The target is an antitoxin from Collinsella.

Target sequence: MREFDADGLLVCRYQASIFERSLIKTECGSAVFIRRFMNSDVAAHLDMSTFANEATAPDEAFDLIDKQYGPSTYGSERYSADELYWMGYLYRYWAYVYGTRSSNIYKKIGARDLRTLYPAYHTLDPAQAIERIAEARGFSLAPLTLDEQVELLRRIRAKHARRRIA

Starting minibinder sequence: SNMTPEELAAMKKFAREDYKALMDLRRQLFENLQRSKSPKIRARILKVIREVEELMEVFEAEMNA

Structure prediction before any mutation:
Amino acid sequence: MREFDADGLLVCRYQASIFERSLIKTECGSAVFIRRFMNSDVAAHLDMSTFANEATAPDEAFDLIDKQYGPSTYGSERYSADELYWMGYLYRYWAYVYGTRSSNIYKKIGARDLRTLYPAYHTLDPAQAIERIAEARGFSLAPLTLDEQVELLRRIRAKHARRRIA
Amino acid sequence: SNMTPEELAAMKKFAREDYKALMDLRRQLFENLQRSKSPKIRARILKVIREVEELMEVFEAEMNA
């Protein structure tokens, strides 16, 4: 588990702002946006980064996601700004503190299920909320497995090799 | 072949980002090592730590290029 610090707060607010801004920046349903984001290269980069995100506006992430997937108008249900902010914050807190990839977190609890928890959970500390989710759904919050750590290392090495060739 | 100034700046930026990710991965591996009692698992963790540290040296050199 990583200690939650000032860098963690900044990146959580960054992702929370992206989720909130999706109401303005996208034409798809909120569940569709969240699925795309949590599986995106943007989220994967945030999973591997520890820098503060003070210089980059959240709106740039939407261009990167559209570049990766193309724009979408699928789905119609839009969540509230408060729900989206909380969901974005909680997912990033989980990735930051527990060192878990966003795509793996999304597999443990997707957007629709997480949204249903907002009324009861949004007032909890993020760690308490995540612990309750794990208990209720029967999975472990253990750090990355050794196999997952080896996979992350290999991904970083492969990314570096591609940059040197390009 | 020489890099353009833009290419060099991008390399240094990516190196800094990946170096930070490797520092976090290294910290997690040491935490796993502290919890592990199996000699086989401990040896595997130590090998991965050495690989992470080697790559950190590469990125450190690139950050300072």
């Amino acid at each position: 588990m990583r200690e939650f610090d000032a860098d963690g707060l900044l990146v959580c607010r960054y992702q929370a702002s992206i989720f909130e801004r999706s109401l303005i920046k996208t034409e798809c349903g909120s569940a569709v946006f969240i699925r795309r984001f949590m599986n995106s290269d943007v989220a994967a980069h945030l999973d591997m980064s520890t820098f503060a995100n003070e210089a980059t506006a959240p709106d740039e992430a939407f261009d990167l996601i559209d570049k990766q997937y193309g724009p979408s108008t699928y789905g119609s249900e839009r969540y509230s700004a408060d729900e989206l902010y909380w969901m974005g914050y909680l997912y990033r807190y989980w990735a930051y503190v527990y060192g878990t990839r966003s795509s793996n977190i999304y597999k443990k609890i997707g957007a629709r299920d997480l949204r249903t928890l907002y009324p009861a959970y949004h007032t909890l500390d993020p760690a308490q909320a995540i612990e309750r989710i794990a208990e209720a759904r029967g999975f472990s919050l253990a750090p990355l497995t050794l196999d997952e750590q080896v996979e992350l290392l290999r991904r970083i090495r492969a990314k570096h090799a591609r940059r040197r060739i390009a | 072949s020489n890099m353009t100034p833009e290419e060099l700046a991008a390399m240094k930026k990516f190196a800094r980002e990946d170096y930070k990710a490797l520092m976090d991965l290294r910290r997690q591996l040491f935490e796993n090592l502290q919890r592990s009692k199996s000699p086989k698992i401990r040896a595997r963790i130590l090998k991965v730590i050495r690989e992470v540290e080697e790559l950190m040296e590469v990125f450190e050199a690139e950050m300072n290029a």

All structures and binding effects here are computed estimates, untested by experiment.

## Round 1

What happens when the binder has histidine in place of Glu17, leucine in place of Arg44 and tyrosine in place of Ile45? Glu17 has no stable contact. The other two touch target Leu146, and Arg44 forms a salt bridge with target Asp147.

Prediction: The edits are predicted to be tolerated, without gain, so the starting sequence remains the working design. Both Leu44 and Tyr45 touch target Leu146, suggesting that packing here matters more than the lost salt bridge.

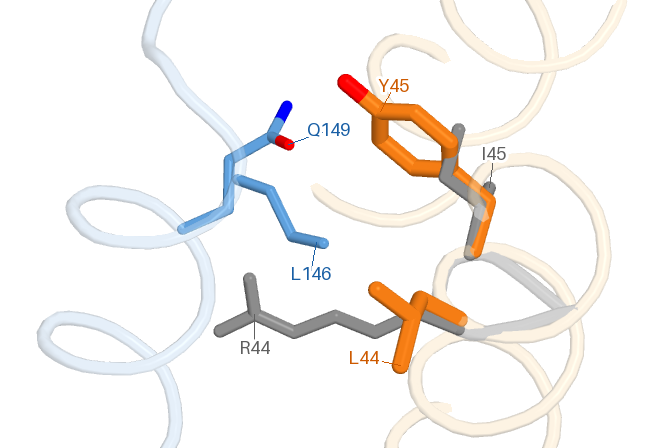
Leucine and tyrosine (orange) in place of Arg44 and Ile45 (gray), overlaid near target Leu146 and Gln149 (blue). Only one of the repeated predictions is pictured each time, with dashes for its possible hydrogen bonds; the description keeps to bonds found in a majority of the models.

## Round 2

What about glycine in place of Leu25, which rests against target Gln149 and Leu153?

Prediction: Binding is predicted to weaken sharply, and the binder cannot be placed reliably. Glycine probably both leaves a gap and destabilizes the first helix.

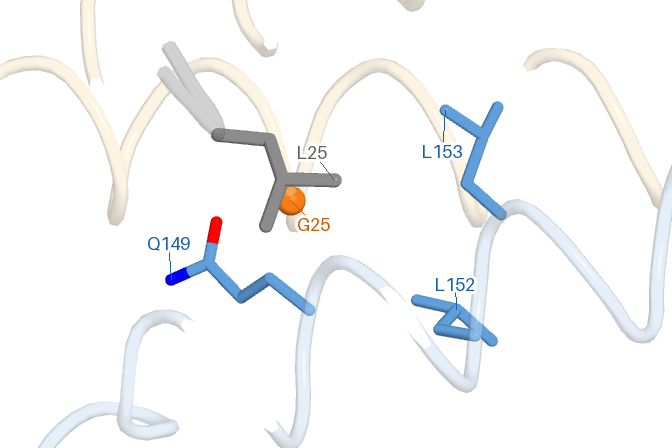
Glycine in place of Leu25, near target Gln149, Leu152 and Leu153.

## Round 3

How does the binder fare with asparagine in place of Phe14, glutamate in place of Ala21 and leucine in place of Asp24? Phe14 touches target Arg163, Ala21 grazes target Ile156, and Asp24 has no regular partner.

Prediction: This variant is predicted to improve binding and becomes the working design. Asn14 keeps the old contact, and Glu21 lies against target Ile156. Target Arg101 gains packing from Leu24 and salt bridges from binder Glu17 and Glu21. Engaging this arginine plausibly explains the gain.

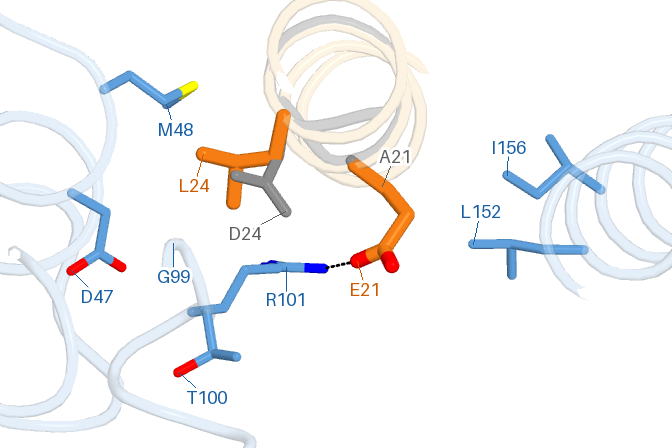
Leucine and glutamate in place of Asp24 and Ala21, overlaid near target Arg101 and Ile156.

## Round 4

What follows from glutamine in place of Asn14, lysine in place of Glu21 and tyrosine in place of Glu62? Asn14 touches target Arg163, Glu21 pairs with target Arg101, and Glu62 bonds to target His160 and Arg164.

Prediction: The set comes out behind in the prediction. Gln14 shifts to target Lys159, Lys21 sits near that same positive charge, and Tyr62 has no lasting contact. This basic surface probably prefers the glutamates.

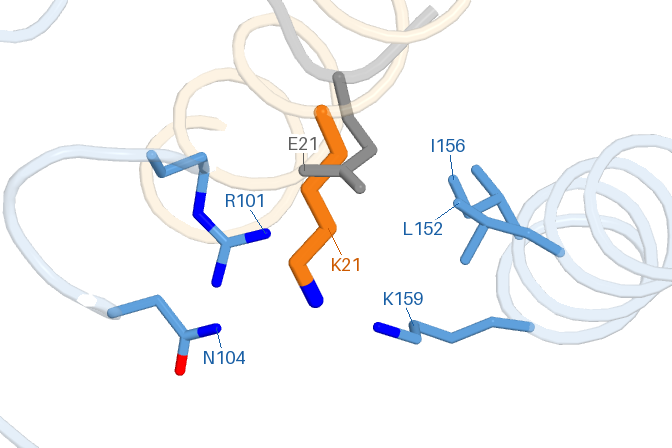
Lysine in place of Glu21, near target Arg101, Ile156 and Lys159.

## Round 5

What about glutamine in place of both Glu21 and Glu31, with aspartate in place of Glu62? Glu21 contacts target Arg101 and Ile156, Glu31 brushes target Met1, and Glu62 reaches target His160 and Arg164.

Prediction: These edits are computed to be highly unfavorable, with no dependable model of the complex. Neutralizing Glu21 and shortening Glu62 may disrupt salt bridges on both helices.

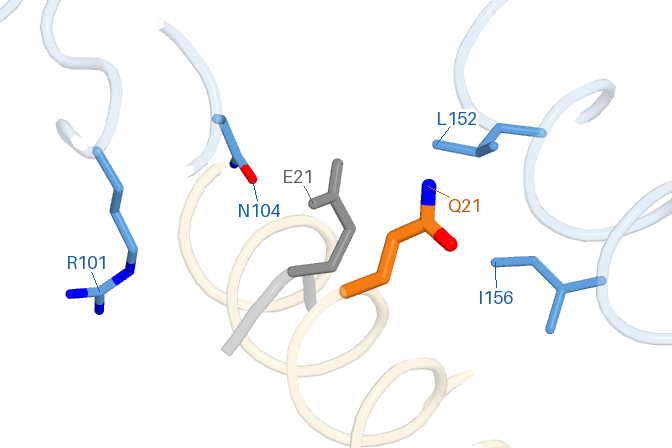
Glutamine in place of Glu21, near target Arg101 and Ile156.

## Round 6

What comes of asparagine in place of Arg44, tryptophan in place of Glu51 and leucine in place of Glu62? The old residues form salt bridges with target Asp147, Arg157 and Arg164, respectively.

Prediction: The combination is predicted to impair binding severely, leaving the binder's position uncertain. The second helix may have lost too many anchors at once.

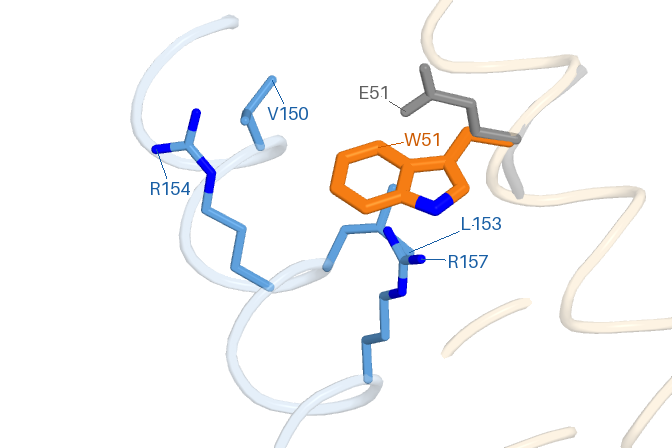
Tryptophan in place of Glu51, near target Leu153 and Arg157.

## Round 7

How do aspartate in place of Arg27, histidine in place of Gln28 and phenylalanine in place of Leu55 fare? Arg27 and Gln28 hydrogen-bond to the target backbone at Asp47 and Gly99, while Leu55 touches target Arg157.

Prediction: They come out far behind in the prediction. Asp27 only grazes target Thr50, His28 meets target Gly99 and Gln149, and Phe55 spans target Ile156, Arg157 and His160. The added packing apparently cannot offset the lost backbone bonds and the salt bridges lost by binder Glu17 and Lys20.

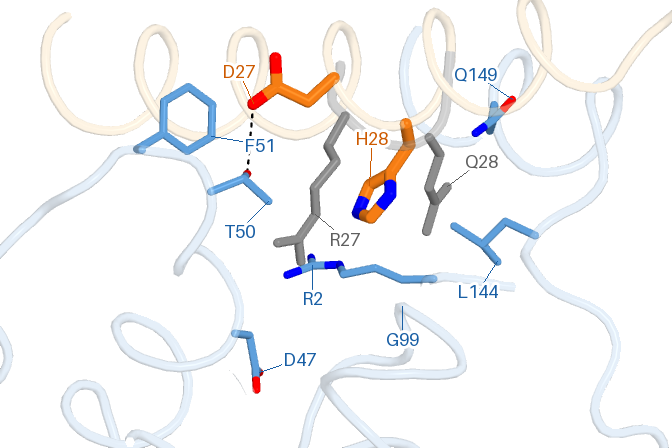
Aspartate and histidine in place of Arg27 and Gln28, near target Asp47, Thr50 and Gly99.

## Round 8

What if aspartate in place of Arg27 and histidine in place of Gln28 come with aspartate in place of Glu62? The first two old residues bond to the target backbone, and Glu62 to target His160 and Arg164.

Prediction: This is predicted to be very damaging, and no trustworthy arrangement emerges. Losing the reach of Arg27 is a possible cause shared with round 7, though neither round isolates it.

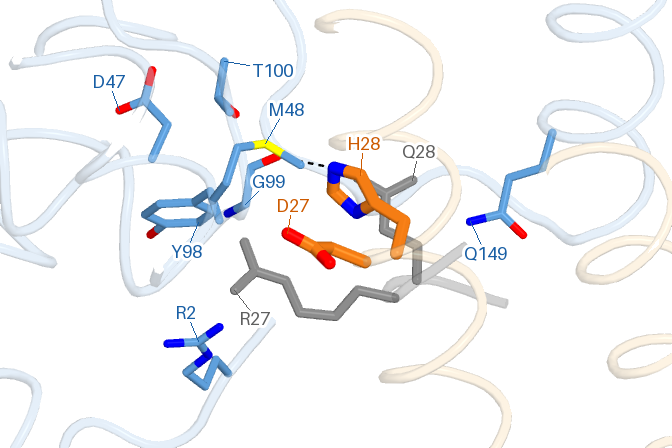
Aspartate and histidine in place of Arg27 and Gln28, near target Arg2, Asp47 and Gly99.

## Round 9

What about glutamate in place of Lys20, histidine in place of Gln28 and asparagine in place of Phe59? Lys20 pairs with target Asp41 and touches target Ala44 and Met48. Gln28 bonds to target Gly99, and Phe59 lies against target Ile156 and His160.

Prediction: The edits are predicted to strengthen binding and enter the working design. Glu20 touches target Met48, His28 keeps the backbone bond while adding packing, and Asn59 hydrogen-bonds to target Arg163. Binder Arg27 also gains a bond to the backbone of target Tyr96. The new polar contacts may help, but no single edit can take the credit.

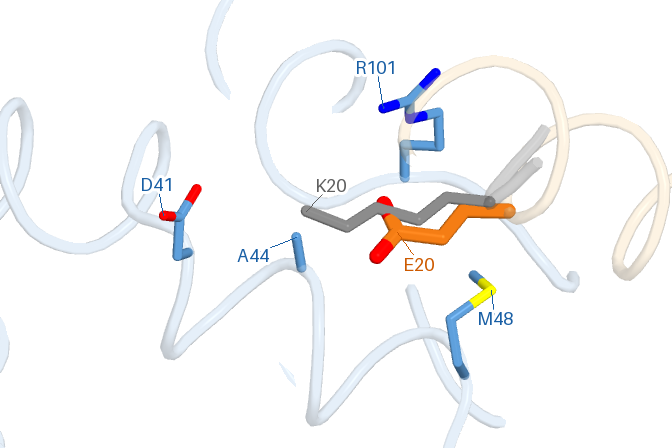
Glutamate in place of Lys20, near target Asp41, Met48 and Arg101.

## Round 10

What results from alanine in place of both Leu29 and Val52, with arginine in place of Glu51? Leu29 touches target Gln149, Val52 touches target Leu153, and Glu51 pairs with target Arg157.

Prediction: The set is computed to be unfavorable. Both alanines scarcely reach their partners, and Arg51 loses the salt bridge, merely brushing target Val150 and Leu153. Thinner packing and the reversed charge may both contribute.

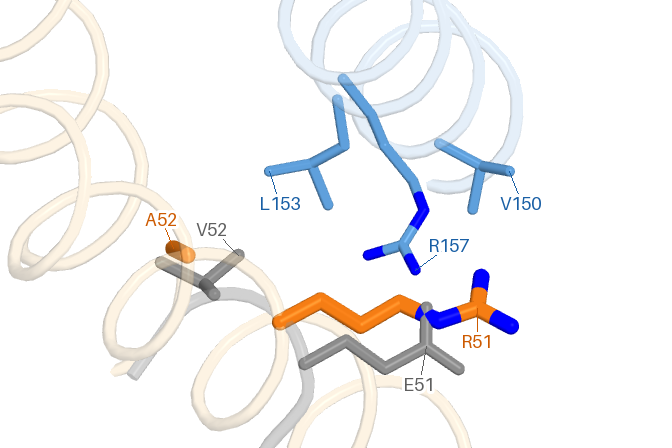
Arginine and alanine in place of Glu51 and Val52, near target Val150, Leu153 and Arg157.

## Round 11

What about phenylalanine in place of Arg16, which only skims target Asp41?

Prediction: This edit is predicted to improve binding greatly and joins the working design. The ring settles against target Asp41, Ala44, His45 and Met48, and binder Tyr19 now also meets that methionine. Covering this partly nonpolar patch probably provides an extra anchor.

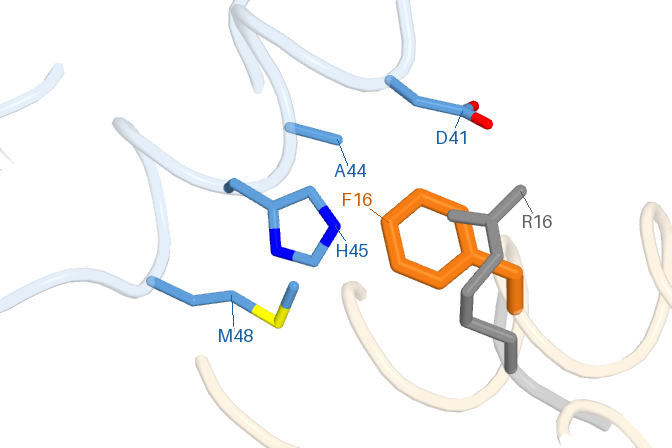
Phenylalanine in place of Arg16, near target Asp41, Ala44, His45 and Met48.

## Round 12

What happens with glutamine in place of His28, which touches target Gly99 and bonds to its backbone?

Prediction: Computed binding is essentially unchanged, and the working design keeps histidine. Gln28 preserves the backbone bond and adds a hydrogen bond to target Gln149. Either side chain seems able to fill this role.

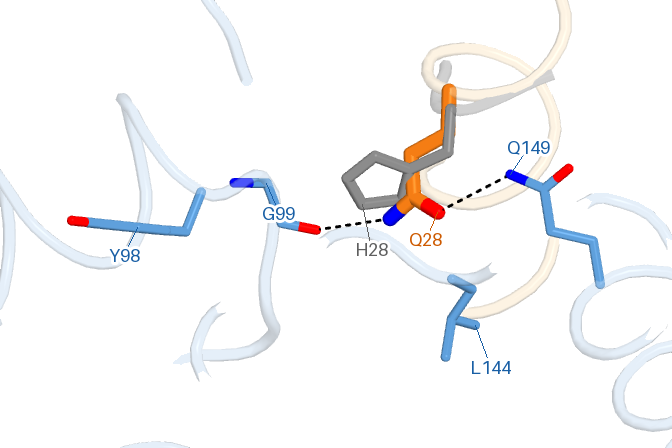
Glutamine in place of His28, near target Gly99 and Gln149.

## Round 13

How do arginine in place of both Phe16 and Glu20, and glutamine in place of His28, fare? Phe16 and Glu20 share target Ala44 and Met48, Glu20 also pairs with target Arg101, and His28 bonds to target Gly99.

Prediction: Binding is predicted to weaken greatly. Arg16 finds no stable partner, although Arg20 pairs with target Asp41 and Gln28 keeps the backbone bond. Rounds 11 and 12 point to the missing ring at position 16 as a likely major cause.

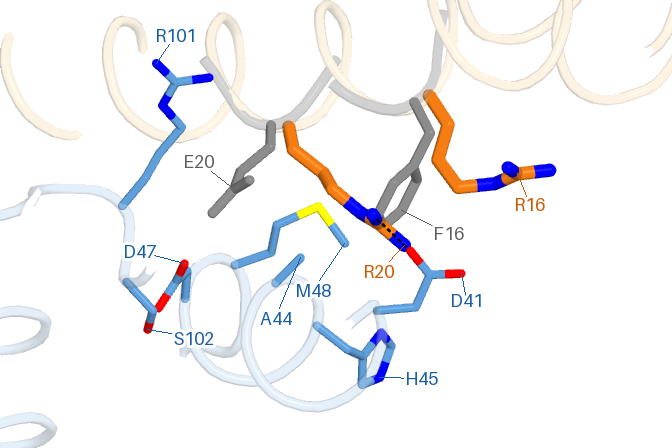
Arginine in place of Phe16 and Glu20, near target Asp41, Met48 and Arg101.

## Round 14

What about aspartate in place of Leu24, which lies against target Gly99 and Arg101?

Prediction: The edit is computed to be strongly unfavorable. Asp24 gains a salt bridge to target Arg101 and a hydrogen bond to target Asn104, but binder Phe16 loses target Asp41, Ala44 and His45. The new bonds may shift the binder at the expense of more valuable packing.

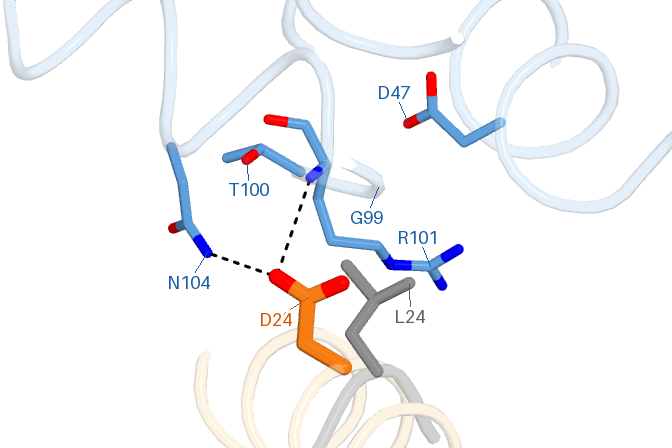
Aspartate in place of Leu24, near target Gly99, Arg101 and Asn104.

## Round 15

What follows from alanine in place of Arg44, which touches target Leu146 and pairs with target Asp147?

Prediction: This variant comes out far behind in the prediction, with no reliable placement. Since leucine is tolerated here alongside the other edits of round 1, lost bulk is a likelier explanation than lost charge alone.

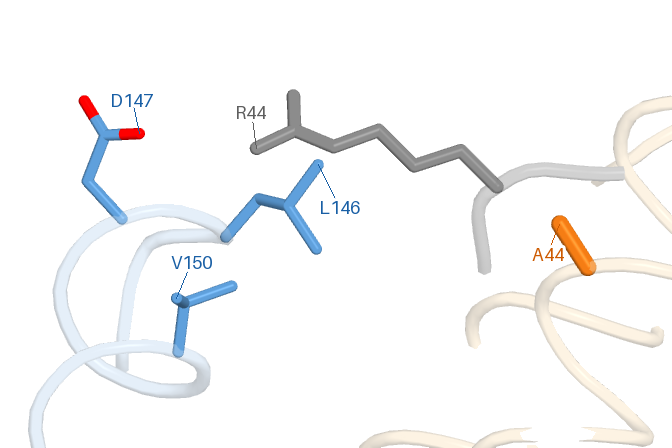
Alanine in place of Arg44, near target Leu146 and Asp147.

## Round 16

What comes of arginine in place of Phe16, phenylalanine in place of Asp18 and glutamine in place of Glu20? Phe16 covers the patch around target Ala44, Asp18 pairs with target Lys159 and Arg163, and Glu20 with target Arg101.

Prediction: The edits are predicted to impair binding. Arg16 has no consistent contact, and Gln20 retains only target Met48. Phe18 spreads over target Ile156, Lys159, His160 and Arg163, apparently without making up for the lost anchor and salt bridges.

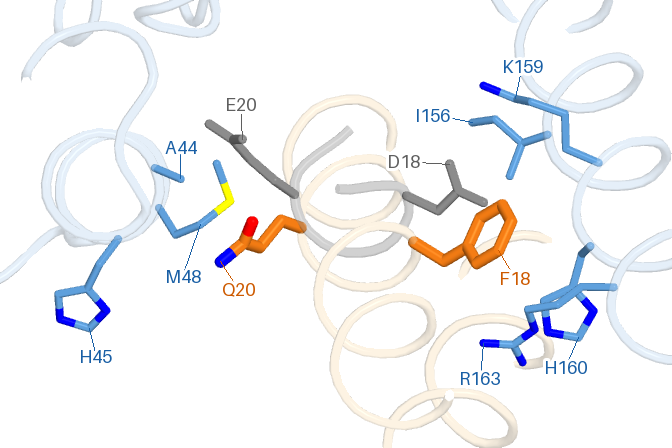
Glutamine and phenylalanine in place of Glu20 and Asp18, near target Met48, Lys159 and Arg163.

## Round 17

What about valine in place of Asn14, phenylalanine in place of Leu25 and tyrosine in place of Leu29? Asn14 touches target Arg163, both leucines touch target Gln149, and Leu25 also meets target Leu152 and Leu153.

Prediction: The set is predicted to be severely damaging, and the modeled complex is too uncertain to interpret. The larger rings may crowd a closely fitting surface.

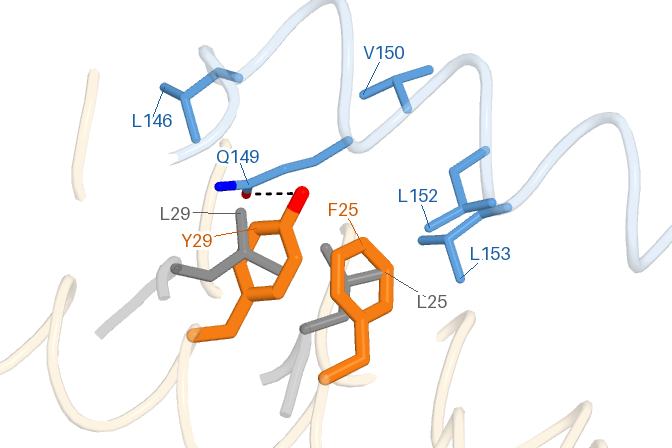
Phenylalanine and tyrosine in place of Leu25 and Leu29, near target Gln149, Leu152 and Leu153.

## Round 18

How does phenylalanine in place of each of Leu22, Ile45 and Leu55 fare? Leu22 touches target Ile156, Ile45 touches target Leu146, and Leu55 meets target Ile156, Arg157 and His160.

Prediction: Binding is predicted to weaken drastically, with no clear docking arrangement. The rings may be too bulky where the binder's helices meet the target.

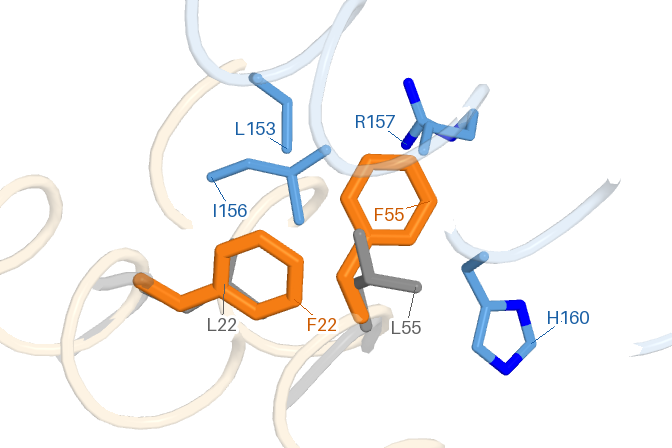
Phenylalanine in place of Leu22 and Leu55, overlaid on the working design near target Ile156, Arg157 and His160.

## What this target wants

The best design is the one from round 11, far ahead of the start in the prediction. It carries Asn14, Phe16, Glu20, Glu21, Leu24, His28 and Asn59.

Final sequence: SNMTPEELAAMKKNAFEDYEELMLLRRHLFENLQRSKSPKIRARILKVIREVEELMEVNEAEMNA

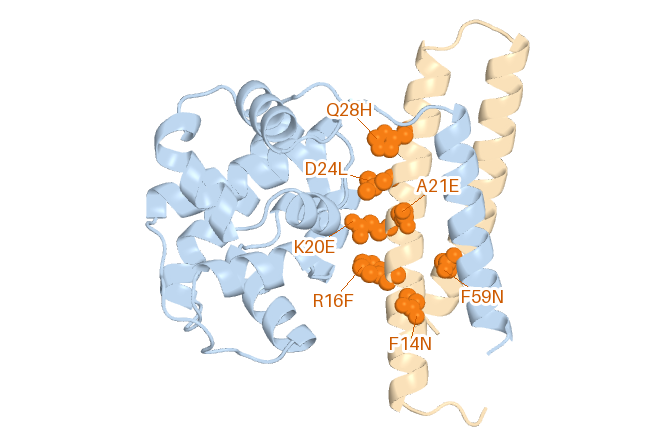
The final complex, with the target pale blue, the binder pale orange and the changed side chains as orange spheres.

The predictions favor an aliphatic core of binder Leu22, Leu25, Leu29, Ile45, Val48, Val52 and Leu55 along the target helix from Leu146 to His160. They also favor an aromatic ring at binder position 16 against target Ala44, His45 and Met48, leucine at 24 beside target Arg101, and a sizable side chain at 44 against target Leu146.

Around this core, the favored designs keep acidic residues at binder positions 18, 20, 21, 51 and 62, facing a largely basic surface. They bond to the target backbone through Arg27 and either histidine or glutamine at 28. Most of these polar preferences rest on combined edits and are less certain.

The predictions argue against shrinking core side chains, adding several aromatic rings to the core at once, or trading nonpolar packing for a new salt bridge.